Scientist: The target is a UspA domain protein from Methanomicrobiaceae: MLRKILVACDGSLQSEKALIAAIEDCMAEDSELHIVHIMNIKKFSAIDSESSYDGVESPHDISRKFLEKNRDETVNMIDRVCRGRDMIYTLHVKGGDPRHEIIDLAAETSADLIVMGSTGKGLGSRILLGSVSAYVSVHSPVSALIVK

The starting minibinder is: QSLKEIMYERYQEALKEFNNFEKEAEKIKNDKERKYILKLIKHAKKHFIDSYNELMKGVDNGELSEPDAIITFLDIIEDAEANFIILALLLAQA

Folding the sequences together gives this model.
């Protein structure tokens, strides 16, 4: 029986730890590895407004650059971690709301386990559990491993 | 300490950060830059306040389970923190 693991990566240290933990689990049980990065296009919507004053980058352009940089860094981390361990994986890069996209992809791939970090990238130190990991913990139809 | 009290404390802390950004933006010498950045801050602050009030309305009306209220609250705070990152970069350029 080939087990399928879906790892959600957002470029945080916790998501790198989650990927490493998932690879170790895959090696122990000979599992198929899927990795997803969601470009969270909703995250900046309240400030995602228009044109800027002369010579200043617009909020839209700044937020787009953050999302693209985060995507590129995450993909590079995934490649580095997996190549260093000879791990075969399937990479999924999507735009959308991570809460829904992660669960939808788990269903589409018939994943047996979702693995993700407890918190996401760049948010306040007072948050012990991020909204995405909390959502997955409550709403996922499959088991979830939350890595600290 | 109740869930509502914990959420309100965190809400007040984020609101304080929006106010701090407003104070920083008021120091910008160029009138057009100052007005533009203040408009962005006030819009994001209003969206944050409105989102929190809508959440609390749903909680008070029994429309949200406690886990979904917590998830929604965390999302509201995380969006505010993302806005602070953008605002900090805009202010550094001004």
């Amino acid at each position: 029986m080939l087990r399928k693991i879906l790892v959600a990566c957002d470029g945080s240290l916790q998501s790198e730890k989650a990927l490493i933990a998932a690879i170790e689990d895959c090696m122990a049980e000979d599992s198929e590895l899927h990795i997803v990065h969601i470009m969270n296009i909703k995250k900046f919507s309240a400030i995602d407004s228009e044109s800027s004053y002369d010579g200043v980058e617009s909020p839209h352009d700044i937020s787009r650059k953050f999302l693209e940089k985060n995507r590129d860094e995450t993909v590079n981390m995934i490649d580095r971690v997996c190549r260093g361990r000879d791990m075969i994986y399937t990479l999924h890069v999507k735009g959308g709301d991570p809460r829904h996209e992660i669960i939808d992809l788990a269903a589409e791939t018939s994943a047996d386990l979702i693995v993700m970090g407890s918190t996401g990238k760049g948010l306040g130190s007072r948050i012990l559990l991020g909204s995405v990991s909390a959502y997955v913990s409550v709403h996922s139809p499959v088991s979830a491993l939350i890595v600290k | 300490q109740s869930l509502k009290e914990i959420m309100y404390e965190r809400y007040q802390e984020a609101l304080k950060e929006f106010n701090n950004f407003e104070k920083e933006a008021e120091k910008i010498k160029n009138d057009k830059e100052r007005k533009y950045i203040l408009k962005l801050i006030k819009h994001a602050k209003k969206h944050f306040i409105d989102s929190y009030n809508e959440l609390m309305k749903g909680v008070d009306n029994g429309e949200l389970s406690e886990p979904d209220a917590i998830i929604t609250f965390l999302d509201i705070i995380e969006d505010a923190e993302a806005n602070f990152i953008i605002l900090a970069l805009l202010l550094a350029q001004a």

Colleague: All structures and binding outcomes here are computed, and none has been measured.

Scientist: The first step is Glu13Trp, at a position in the binder's first helix with no steady target contact. I only have budget for variants that improve binding. Does it qualify?

Colleague: It doesn't; predicted binding is flat. Tryptophan finds no steady partner either, which may explain why, although binder Asp75 gains a salt bridge to target Arg99. The starting design remains our baseline, the best so far.

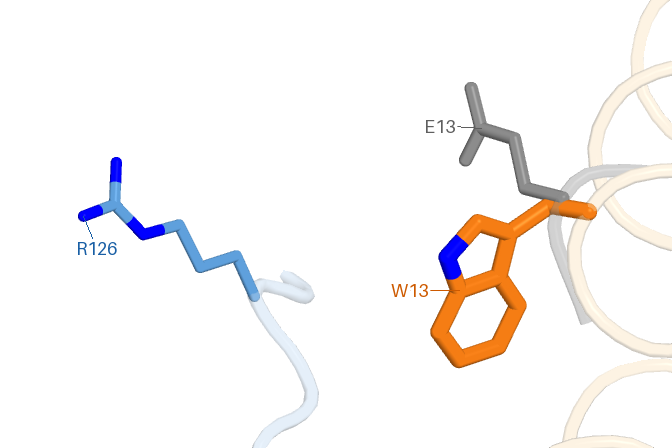
Glu13Trp is shown with target Arg126, with the old side chain gray, the new one orange and the target blue. These views use one predicted model apiece and draw its polar contacts as dashes; the text goes by what most predictions agree on, which may be fewer bonds.

Scientist: In helix 2, binder Tyr36 touches target Ser51 and Ser52, hydrogen-bonding to the Ser51 backbone. In helix 3, Glu78 touches target Leu123 and hydrogen-bonds to Ser131's backbone and side chain. Do Tyr36Met and Glu78Asp together improve complementarity?

Colleague: No, predicted binding worsens greatly. Methionine rests on target Tyr53 instead, while the shorter aspartate only grazes Lys43 and Ser131. The lost hydrogen bonds probably matter, but neither replacement can be blamed alone.

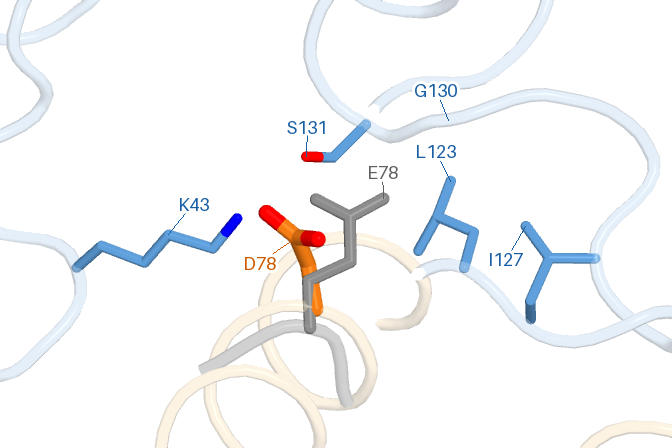
Glu78Asp is shown with target Lys43, Leu123 and Ser131.

Scientist: Binder Asp79, in helix 3, just brushes target Lys43. Does Asp79Thr make the binder less effective?

Colleague: No, it is predicted to be more effective, and Thr79 joins the baseline. Threonine makes the same faint contact, so the contacts don't explain the gain.

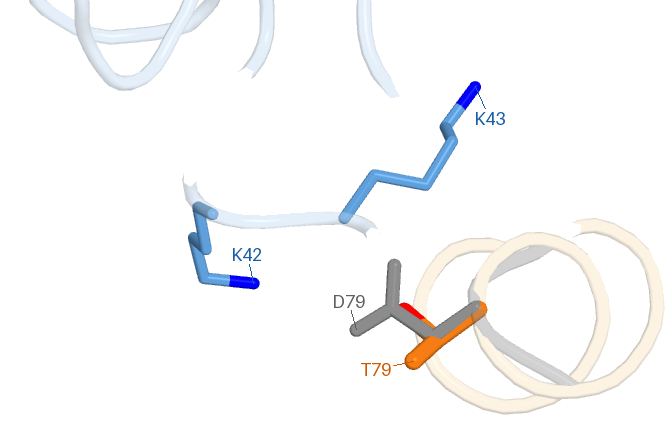
Asp79Thr is shown with target Lys42 and Lys43.

Scientist: Binder Ala44, in helix 2, hardly reaches target Ala46. With Ala44Leu, is binding tightened or loosened?

Colleague: Tightened, by the look of the prediction, so Leu44 is carried forward. It settles against target Ala46 and Ile47, probably filling nonpolar space that alanine leaves empty. Other contacts shift too: binder His43 gains a hydrogen bond to target Ser49, while binder Asn83 eases off target Ile47.

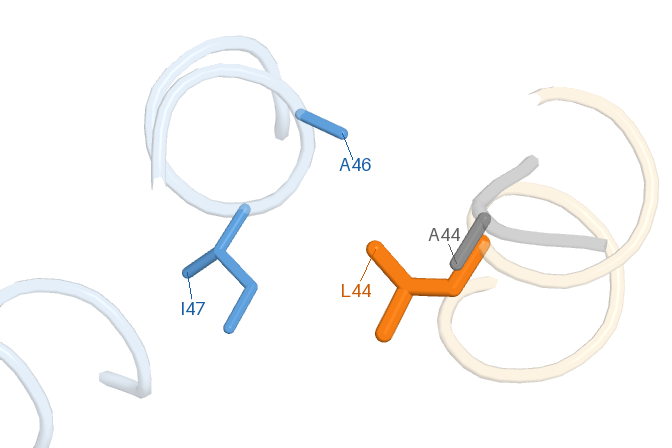
Ala44Leu is shown with target Ala46 and Ile47.

Scientist: Binder Asn83, in helix 3, now only skims target Lys43, Phe44 and Ile47. Would dropping Asn83His from the panel mean missing a better binder?

Colleague: No, it is expected to bind about the same. Histidine hydrogen-bonds to the backbone of target Lys43 and leans on Ile47, yet these contacts bring no clear benefit. Asn83 stays.

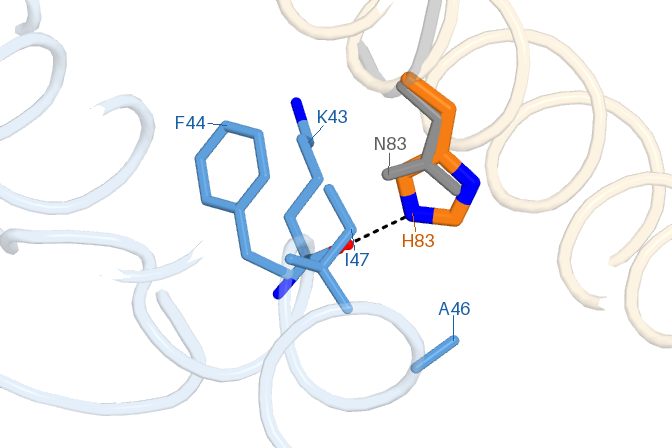
Asn83His is shown with target Lys43, Phe44 and Ile47.

Scientist: Binder Leu74, in helix 3, lies against target Ser131. Does Leu74Thr qualify for my budget?

Colleague: It doesn't; computed binding is level, and Leu74 stays. Threonine touches target Gly130 as well as Ser131, but contacts with target Ser52, Val56 and Val138 are lost elsewhere. The changes may cancel out.

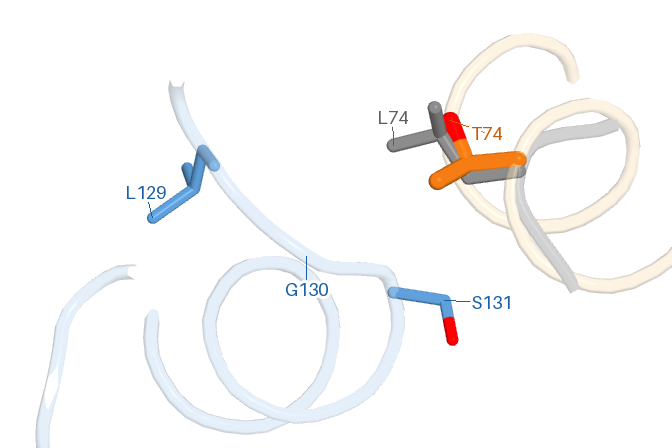
Leu74Thr is shown with target Leu129, Gly130 and Ser131.

Scientist: Binder Leu44 sits against target Ala46 and Ile47. Does Leu44Tyr improve the fit at the interface?

Colleague: No, modelled binding is far worse. Tyrosine keeps Ile47 but loses Ala46, and binder His43 loses its bond to target Ser49. Since leucine beats both alanine and tyrosine, this spot seems to suit a medium aliphatic side chain better than a tiny one or a bulky ring.

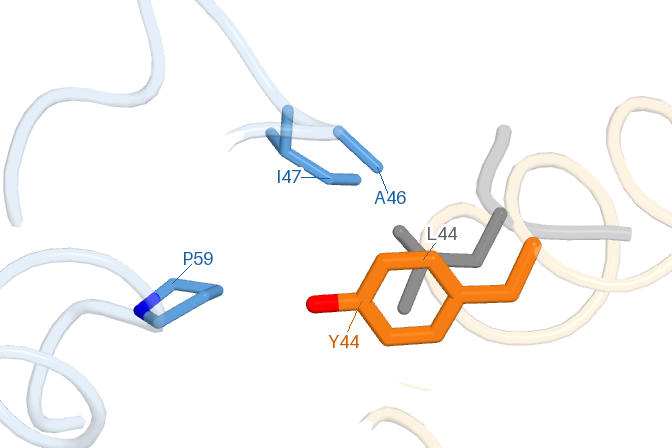
Leu44Tyr is shown with target Ala46, Ile47 and Pro59.

Scientist: Binder Glu33, in helix 2, touches target Val56. Binder Ile86, in helix 3, nestles among target Phe44, Ile47, Ile62, Ser63 and Phe66. Do Glu33Ile and Ile86Asn together render the binder less effective?

Colleague: Yes, much less effective in the prediction. Ile33 touches target Tyr53 and Val56. Asn86 hydrogen-bonds to target Ser63 and keeps Ile47 and Ile62, but loses both phenylalanines. A polar amide in that oily patch is the likelier cause, though this step doesn't separate the two replacements.

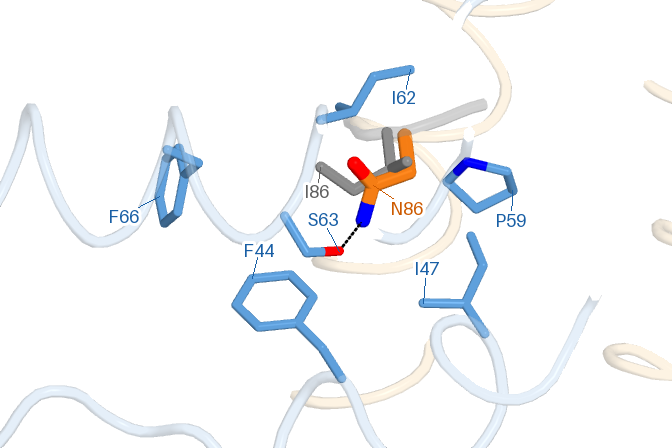
Ile86Asn is shown with target Phe44, Ile47, Ile62, Ser63 and Phe66.

Scientist: The baseline still has Glu33 against target Val56, and its Leu40, also in helix 2, meets target Glu50 and Pro59. Do Glu33Leu and Leu40Thr together tighten or loosen binding?

Colleague: They tighten it, going by the prediction, and both enter the baseline. Leu33 lies on target Tyr53, and Thr40 keeps the Pro59 contact. Binder Ile86 and Leu90 now reach that proline too. Better nonpolar packing may outweigh the hydrogen bonds lost to target Ser49 and the Ser51 backbone, but the credit belongs to the pair.

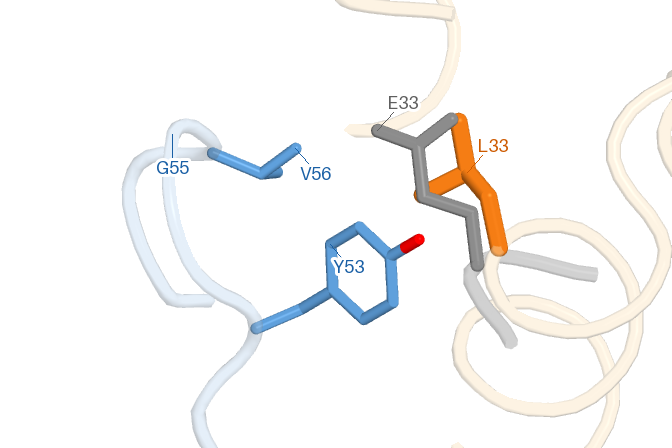
Glu33Leu is shown with target Tyr53, Gly55 and Val56.

Scientist: Binder Gln93, near the end of helix 3, touches target Val56 and Glu57 and hydrogen-bonds to the Glu57 backbone. If I drop Gln93Phe, do I miss a better binder?

Colleague: No, drop it; predicted binding declines. Phenylalanine makes only glancing contact with target Glu57. Its ring cannot replace the amide's hydrogen bond, which probably contributes.

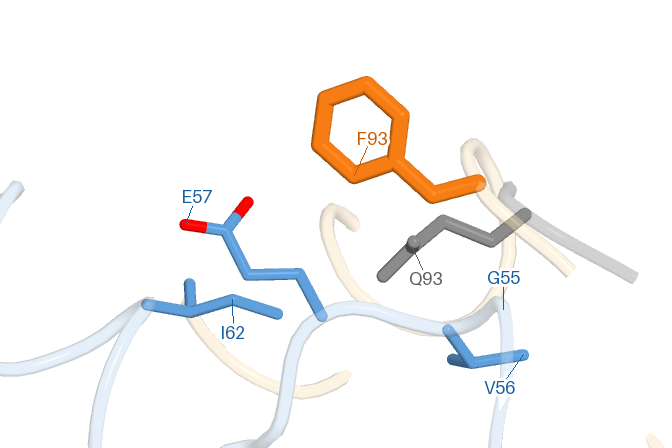
Gln93Phe is shown with target Val56 and Glu57.

Scientist: Binder Leu33 rests on target Tyr53. Does Leu33Pro earn a place in my budget?

Colleague: It doesn't; computed binding goes down. Proline has no lasting target contact, so losing the Tyr53 packing is a likely reason. Lacking a backbone amide hydrogen, it may also disturb the helix.

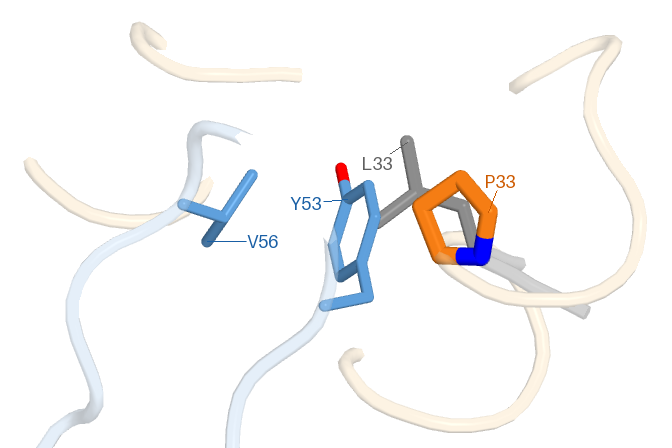
Leu33Pro is shown with target Tyr53 and Val56.

Scientist: At that same contact with target Tyr53, does Leu33Ala improve complementarity?

Colleague: No, predicted binding worsens. Alanine scarcely reaches the ring. Because alanine is comfortable in helices, this suggests that leucine's reach matters in its own right.

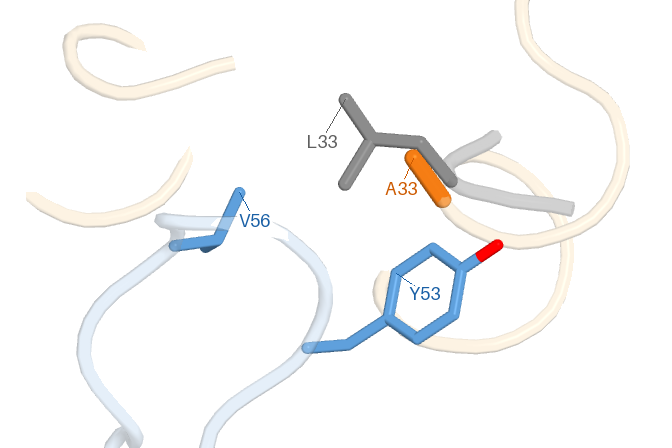
Leu33Ala is shown with target Tyr53 and Val56.

Scientist: Binder Ile71, in helix 3, presses against target Ala134, Tyr135 and Val138. Does Ile71Met make the binder less effective?

Colleague: Yes, less effective as modelled. Methionine keeps those partners and adds target His139. However, binder Asp68 loses its hydrogen bond to that histidine, and binder Pro67 leaves target Val138. The longer side chain may be displacing its neighbors.

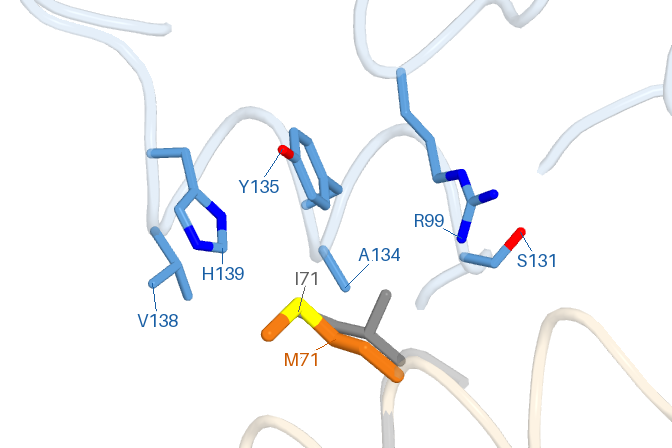
Ile71Met is shown with target Ala134, Tyr135, Val138 and His139.

Scientist: The baseline still has Leu33 on target Tyr53. With Leu33Asp, is binding tightened or loosened?

Colleague: Loosened, the prediction suggests, so Leu33 stays. Aspartate touches target Tyr53 and even hydrogen-bonds to it, but binder Tyr36 shifts its packing away from target Ser51 and Ser52. The new bonds may not repay the cost of stripping water from a charged group.

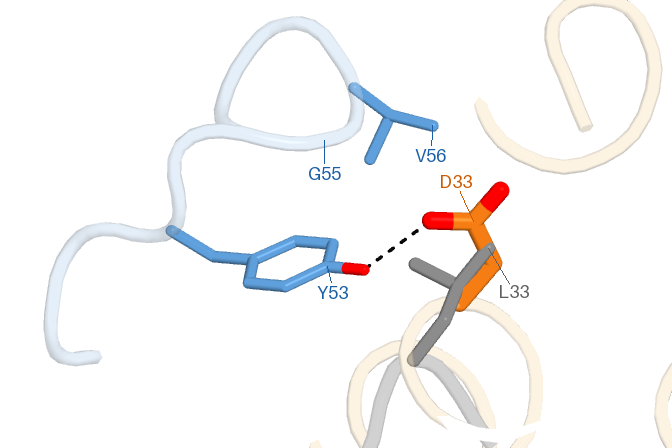
Leu33Asp is shown with target Tyr53, Gly55 and Val56.

Scientist: Binder Gln93 still touches target Val56 and Glu57, bonding to the latter's backbone. Would leaving out Gln93Ile mean missing a better binder?

Colleague: No, leave it out; expected binding falls. Isoleucine touches target Glu57 but loses Val56 and the hydrogen bond. As with phenylalanine, a nonpolar side chain seems a poor partner for this loop's backbone.

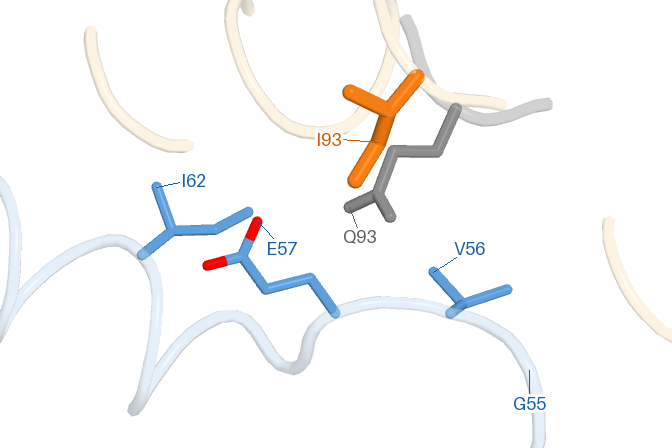
Gln93Ile is shown with target Val56 and Glu57.

Scientist: Which design comes out best overall?

Colleague: The one carrying Glu33Leu, Leu40Thr, Ala44Leu and Asp79Thr. It is predicted to bind far better than the start, with a confidently modelled interface. Its sequence is: QSLKEIMYERYQEALKEFNNFEKEAEKIKNDKLRKYILKTIKHLKKHFIDSYNELMKGVDNGELSEPDAIITFLDIIETAEANFIILALLLAQA

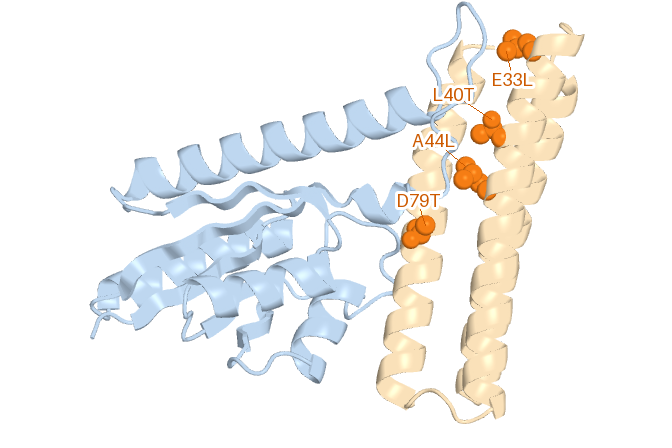
The final complex is shown with the target pale blue, the binder pale orange and the side chains that differ from the start as orange spheres.

Scientist: What does this target want from a binder?

Colleague: The predictions favor nonpolar side chains of fitting size along binder helices 2 and 3: Leu33 on target Tyr53, Leu44 on target Ala46 and Ile47, Ile71 on target Ala134, Tyr135 and Val138, and Ile86 in the patch around target Phe44.

They also favor hydrogen bonds from binder Tyr36, Asp68, Glu78 and Gln93 to target Ser51, His139, Ser131 and the Glu57 backbone, respectively. Threonine is preferred to aspartate at binder position 79, for unclear reasons. The evidence for positions 36, 40, 78 and 86 comes only from paired replacements.

In the binder, the predictions argue against proline, alanine or aspartate at 33, tyrosine at 44, methionine at 71, nonpolar replacements at 93 and probably a polar residue at 86.